User: The target is an archaeal EF-hand domain-containing protein: MANNSALEKLKNVMNDAGKSVEELFAEMDADGDGTINGPEFYKGVKKLVGEALTPDQISMIIAAFDTNGDNRIDVMELRNALA
The starting design is a 94-residue minibinder: QESIAAFVLRALRELERRAIAGRASPRMLRLVRDDRRYRRRLVRRPGVTDDEIYDVGNFMLHQFRNQLRAEGRPDLVRLTERIIRRLARLARQQ

Predicted starting complex, target first:
Amino acid sequence: MANNSALEKLKNVMNDAGKSVEELFAEMDADGDGTINGPEFYKGVKKLVGEALTPDQISMIIAAFDTNGDNRIDVMELRNALA
Amino acid sequence: QESIAAFVLRALRELERRAIAGRASPRMLRLVRDDRRYRRRLVRRPGVTDDEIYDVGNFMLHQFRNQLRAEGRPDLVRLTERIIRRLARLARQQ
């Protein structure tokens, strides 16, 4: 599936850069319901690993973890998938 | 002439208007509302640059295309893709 390749890319890039899942989420403001919006996720990924992923790849990851179909990412689900 | 940042903001507003015209899905309504709120905060931030606005706006176009594709809106998908290509050309000319 498309999310598997883009998600695997993010995992590989983070591992190669020595970046942790905790560091990725430290750059993000989750809402009180444990979700973040797509632009916050995008900015966090760019801050952590620069241009290593394209906007399209990042948007594919967001789509894969948009659990309620509202373009919000469940932080715990994504964190567990990156672990 | 219109800057690349101004162009992307205008293009997003027009795309969003078309996407929510008539009977818009709850997913599309929330995406548009959340993205508009984010952009309003971004453009008001002291020191924000045109490059930063372009960067976020370009990401939002890719996100929007993917949502439109998921909802079976091929005419809007094609329009969004044309805008993305034009932005890429404009960015290369800078």
């Amino acid at each position: 599936m498309a999310n598997n390749s883009a998600l695997e890319k993010l995992k590989n890039v983070m591992n190669d850069a020595g970046k942790s899942v905790e560091e990725l989420f430290a750059e993000m403001d989750a809402d009180g319901d444990g979700t973040i919006n797509g632009p916050e996720f995008y900015k966090g990924v760019k801050k952590l690993v620069g241009e290593a992923l394209t906007p399209d790849q990042i948007s594919m990851i967001i789509a894969a973890f948009d659990t309620n179909g509202d373009n919000r990412i469940d932080v715990m689900e994504l964190r567990n998938a990156l672990a | 002439q219109e800057s690349i940042a101004a162009f992307v903001l205008r293009a997003l507003r027009e795309l969003e208007r078309r996407a929510i015209a008539g009977r818009a899905s709850p997913r599309m309504l929330r995406l548009v509302r959340d993205d508009r709120r984010y952009r309003r905060r971004l453009v008001r931030r002291p020191g924000v640059t045109d490059d930063e606005i372009y960067d976020v706006g370009n990401f939002m176009l890719h996100q929007f295309r993917n949502q439109l594709r998921a909802e079976g809106r091929p005419d809007l998908v094609r329009l969004t893709e044309r805008i993305i290509r034009r932005l890429a050309r404009l960015a290369r000319q800078q």
Where do they meet?

Reply: Binder helix 3 lies across a target patch that includes Gly38, Pro39, Tyr42, Pro55, Ser59 and Ile62, bordered by Lys46 and Asp56. Binder helix 2 reaches the target's Pro39, Glu40 and the loop from Asp66 to Asn71. Every structure here, and every gain, loss or lack of change, is computed rather than measured.

User: With that as the baseline, what does H62D do?

Reply: H62D is a far poorer predicted binder. The binder's His62, on helix 3, rests against target Pro55 and Asp56, while the mutant cannot be placed reliably. A carboxylate next to Asp56 is plausibly repelled.

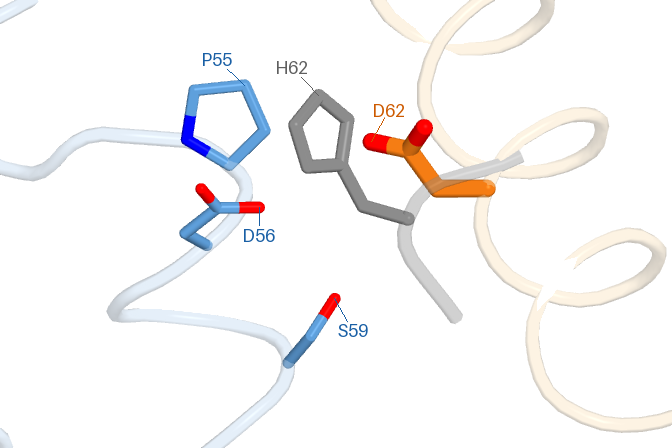
H62D near target Pro55, Asp56 and Ser59, with the old side chain gray, the new one orange and target residues blue. In every panel, a dashed line is a polar contact in that particular model; the text follows the consensus of the predictions, so the two can differ.

User: What about N58D?

Reply: The calculation disfavors it. Either side chain at this helix 3 position only grazes target Pro55, and binder Arg45 moves away from the like charge of target Lys43. These contacts do not explain the loss.

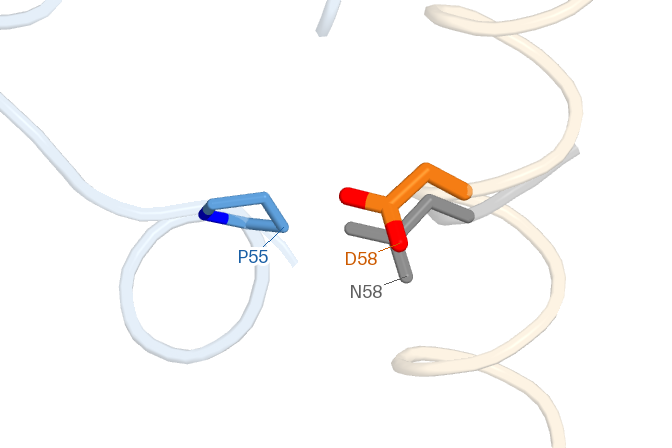
N58D beside target Pro55.

User: And L31E/D34E/Y38H, on helix 2?

Reply: This mutant is expected to reduce affinity. Binder Glu34 gains a salt bridge to target Arg72, and binder His38 a hydrogen bond to target Asn37. However, position 31 stops packing against target Asn71, and position 38 leaves target Glu40. The new polar contacts may not repay the lost packing.

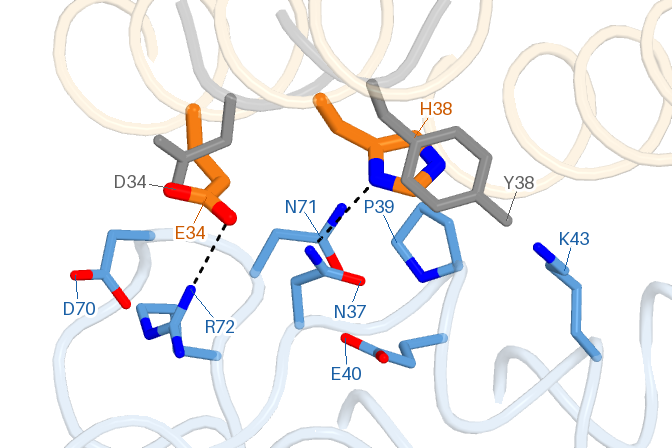
Y38H and D34E with target Asn37, Pro39, Glu40, Asp70 and Arg72.

User: How does R27K/D55E/F59L fare?

Reply: It is strongly disfavored, and no dependable complex emerges. In the baseline, binder Arg27 pairs with target Asp66, binder Asp55 engages target Tyr42 and Lys46, and binder Phe59 covers the patch around target Pro39, Tyr42 and Ile62. Each substitution looks conservative but alters reach or shape, and their effects cannot be separated.

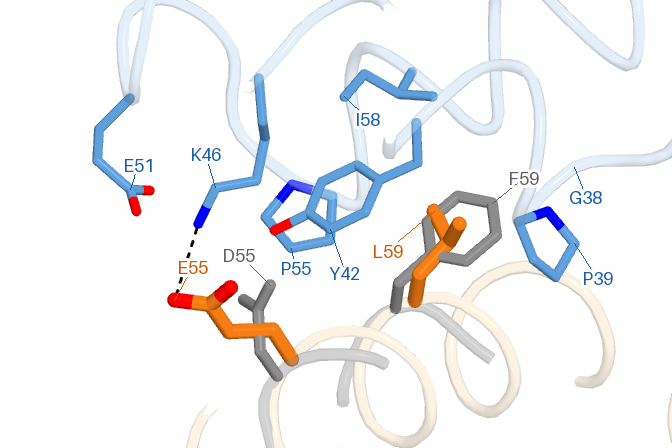
F59L and D55E with target Pro39, Tyr42 and Lys46.

User: What happens with Q63N?

Reply: Q63N is a far better predicted binder and becomes the baseline. On binder helix 3, Gln63 hydrogen-bonds to target Asn71, whereas Asn63 bonds to and packs against target Ser59. One methylene shorter, the amide seems better placed to hold the two helices together.

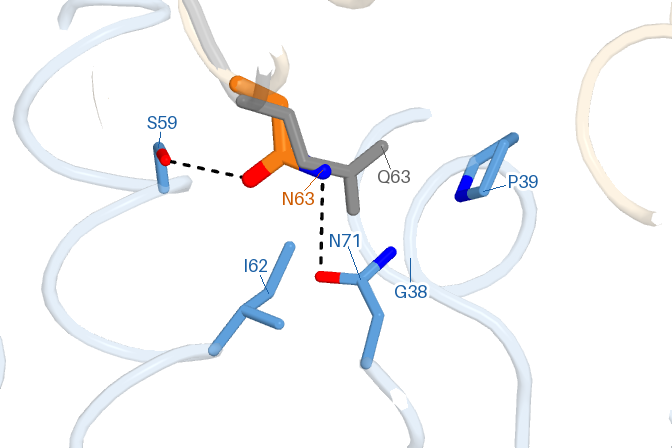
Q63N with target Ser59, Ile62 and Asn71.

User: What about D50T/L61F/N63Q?

Reply: A large drop in affinity is expected, and the binding geometry becomes uncertain. Binder Asp50 and Leu61 have no lasting target contacts, while N63Q removes the asparagine that holds target Ser59. That reversal probably contributes, though the other helix 3 substitutions may too.

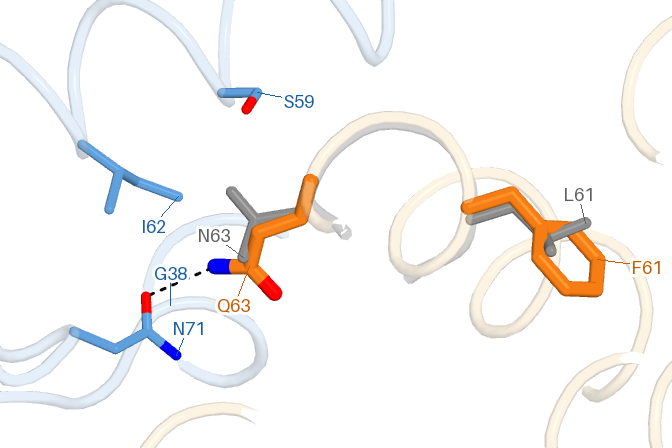
N63Q and L61F with target Ser59, Ile62 and Asn71.

User: And R30G/F59Y/R65Q?

Reply: The calculation strongly disfavors this mutant. Binder position 30 loses target Gly69 and Asp70, and position 65 loses its salt bridge to target Asp56. Binder Tyr59 keeps much of the ring's packing, but not that with target Pro55 and Ser59. Glycine may also loosen helix 2, so no single cause stands out.

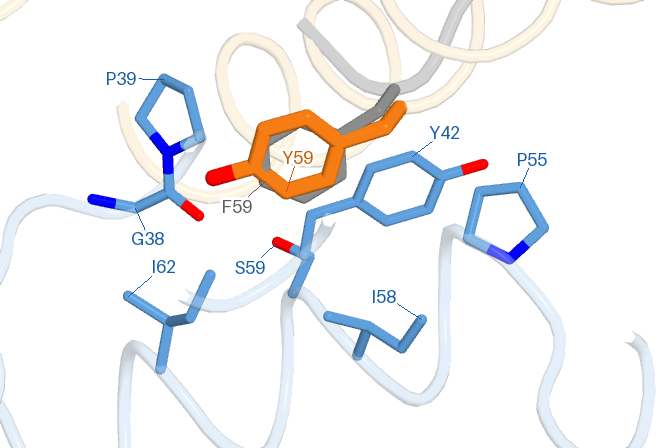
F59Y among target Pro39, Tyr42, Pro55, Ser59 and Ile62.

User: What does M60K do?

Reply: It makes a much poorer predicted binder. Met60, on binder helix 3, lies against target Pro39, whereas lysine merely brushes target Asn71. Binder Arg30 also loses its packing with target Asp70. The proline ring likely needs a nonpolar neighbor, and a charge is costly to bury.

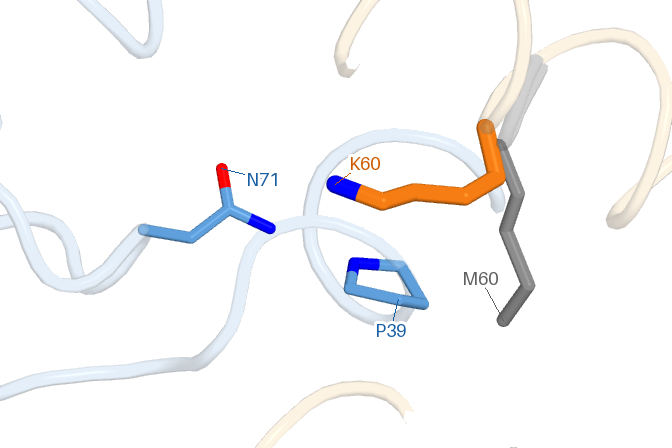
M60K with target Pro39 and Asn71.

User: How about M60I/N63H/F64I?

Reply: Predicted affinity is essentially unchanged, so the baseline stays. Binder Ile60 preserves the packing against target Pro39. Binder His63 keeps the hydrogen bond to target Ser59 and adds contacts with Ile62 and Asn71, while position 64 remains out of contact. Extra contacts do not guarantee a gain.

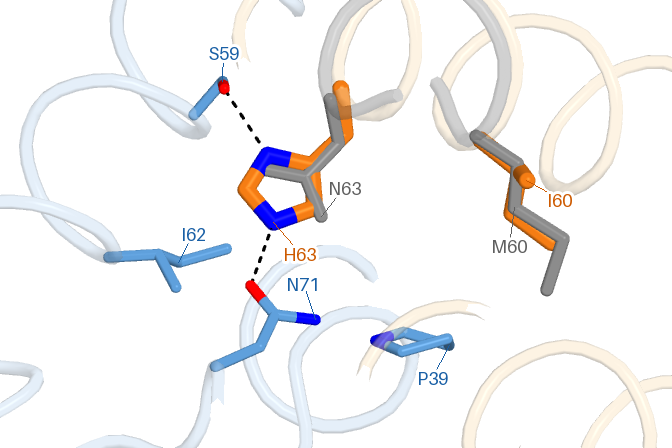
N63H and M60I with target Pro39, Ser59, Ile62 and Asn71.

User: And R39A/N63H/Q67L?

Reply: This mutant is favored by the calculation and becomes the baseline. Binder His63 again bonds to target Ser59 and lays its ring against target Ile62. Binder Leu67 just reaches target Ala63, and binder position 39, on helix 2, has no stable contact before or after. Since His63 also appears in the preceding neutral mutant, it cannot take sole credit.

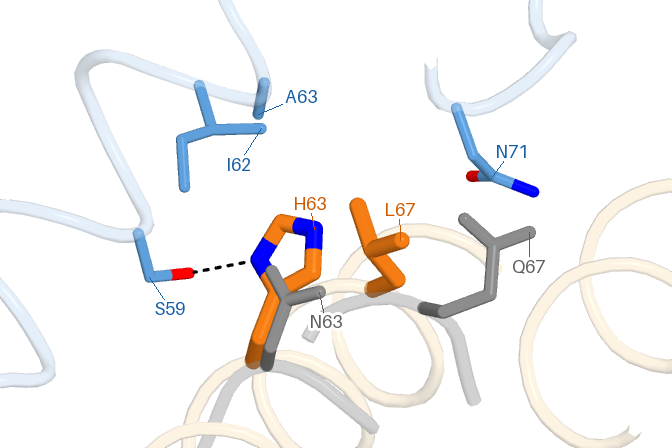
N63H and Q67L with target Ser59, Ile62 and Ala63.

User: What about R27Q/M28A/R30D?

Reply: It is expected to enhance affinity, and all three helix 2 substitutions join the baseline. Binder Arg27's salt bridge to target Asp66 gives way to Gln27 hydrogen bonds with target Asp66 and Asn71, including a backbone bond to Asn71. Binder position 28 stays off the target, and position 30 is marginal before and after. A neutral amide that both donates and accepts hydrogen bonds may suit this loop, though it is not tested alone.

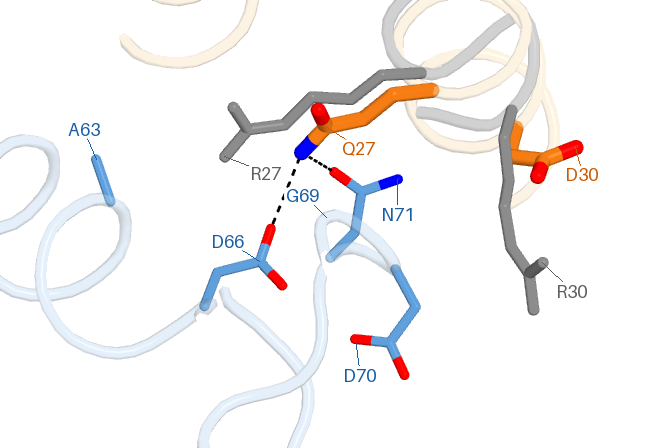
R27Q and R30D with target Asp66, Gly69, Asp70 and Asn71.

User: How does Q27S/Y38Q/H63E compare?

Reply: It is a far poorer predicted binder. Binder Ser27 bonds to target Gly69 and Asn71 but no longer reaches Asp66. Binder Gln38 loses the tyrosine's contacts with target Pro39, Glu40 and Lys43, and binder Glu63 loses the bond to target Ser59. Several parts of the interface appear to loosen together.

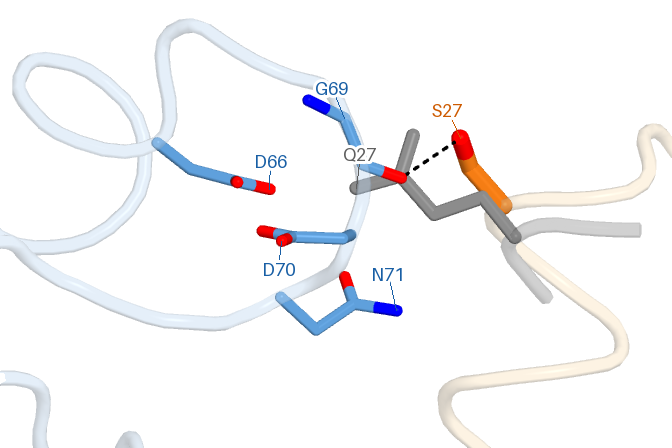
Q27S with target Asp66, Gly69 and Asn71.

User: And Y38R/D55E/V56S?

Reply: Affinity is expected to fall. Binder Arg38 still meets target Pro39 but loses the tyrosine's hydrogen bonds and approaches target Arg72. Binder Glu55 retains bonds to target Tyr42 and Lys46 but nears target Glu51, and binder Ser56 loses valine's packing against target Lys43. Like-charge repulsion and reduced packing could both contribute.

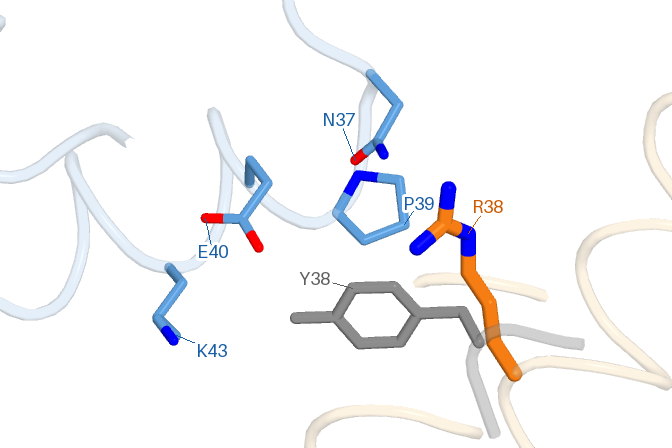
Y38R with target Pro39, Glu40 and Lys43.

User: What happens with D30G/V56I/F59K?

Reply: The calculation heavily disfavors it and finds no trustworthy arrangement. Binder Asp30 is peripheral, and Val56 leans on target Lys43. Replacing binder Phe59 with a charge on a largely nonpolar patch is the likeliest problem, although this mutant does not isolate it.

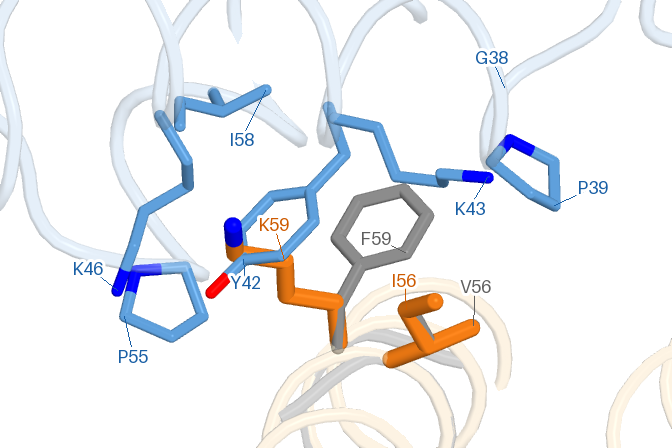
F59K and V56I laid onto the baseline's pose, with target Pro39, Tyr42 and Lys43.

User: What does D35E do?

Reply: It is about neutral in the calculation and is not kept. Asp35, on binder helix 2, only skims target Pro39, and glutamate makes no persistent contact. Binder Phe59 picks up target Pro55 and Ser59 without evident benefit.

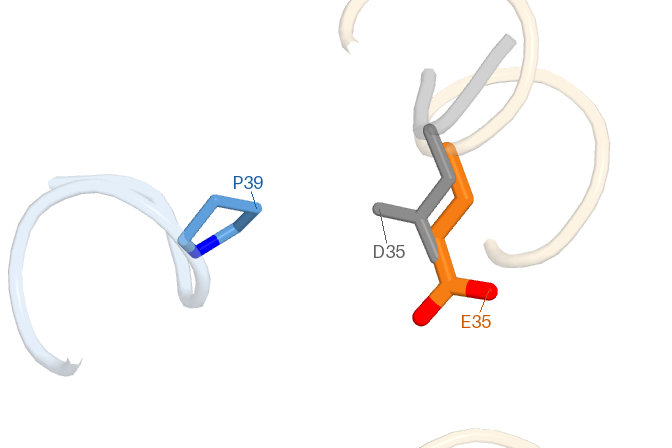
D35E near target Pro39.

User: And G22E/H63R/N66D?

Reply: This mutant is expected to reduce affinity sharply. Binder Arg63 loses histidine's hold on target Ser59 and Ile62. Binder Asn66 hydrogen-bonds to target Asp56 and Ser59, whereas aspartate there sets a like charge beside Asp56, probably repelling it. Position 22, on binder helix 1, stays clear of the target.

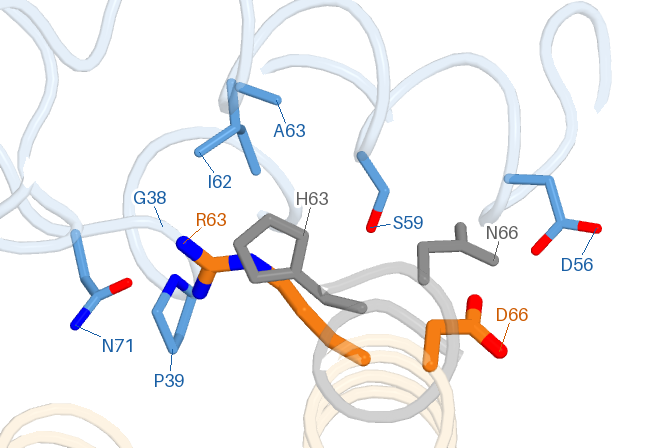
H63R and N66D with target Asp56, Ser59 and Ile62.

User: Which design comes out best, and what does this target want?

Reply: The best carries R27Q/M28A/R30D/R39A/Q63H/Q67L and is a far better predicted binder than the start, with a confidently modelled interface: QESIAAFVLRALRELERRAIAGRASPQALDLVRDDRRYARRLVRRPGVTDDEIYDVGNFMLHHFRNLLRAEGRPDLVRLTERIIRRLARLARQQ

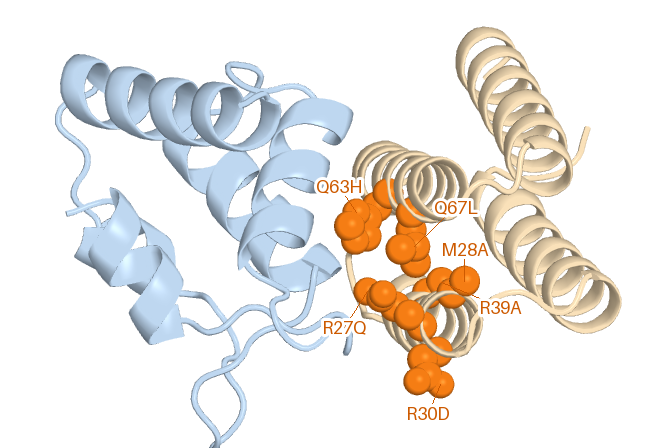
The final complex, with the target pale blue, the binder pale orange and side chains that differ from the start as orange spheres.

The predictions favor a nonpolar center on binder helix 3, with Phe59 against target Gly38, Pro39, Tyr42 and Ile62, and methionine or perhaps isoleucine at position 60 against Pro39. At binder position 63, they favor asparagine or histidine hydrogen-bonded to target Ser59.

Around that center, the favored design meets target Asp56 with binder His62, Arg65 and Asn66, and target Lys43 and Lys46 with binder Glu52, Asp55 and Val56. On binder helix 2, Tyr38 combines ring packing with hydrogen bonds to target Glu40 and Lys43, while Gln27 offers an amide to target Asp66 and Asn71.

The calculations argue against acidic side chains facing target Asp56 and against lysine at binder position 60. Less directly, because the evidence comes from combined substitutions, they also disfavor replacing binder Phe59 or Tyr38 and placing a charge at position 63.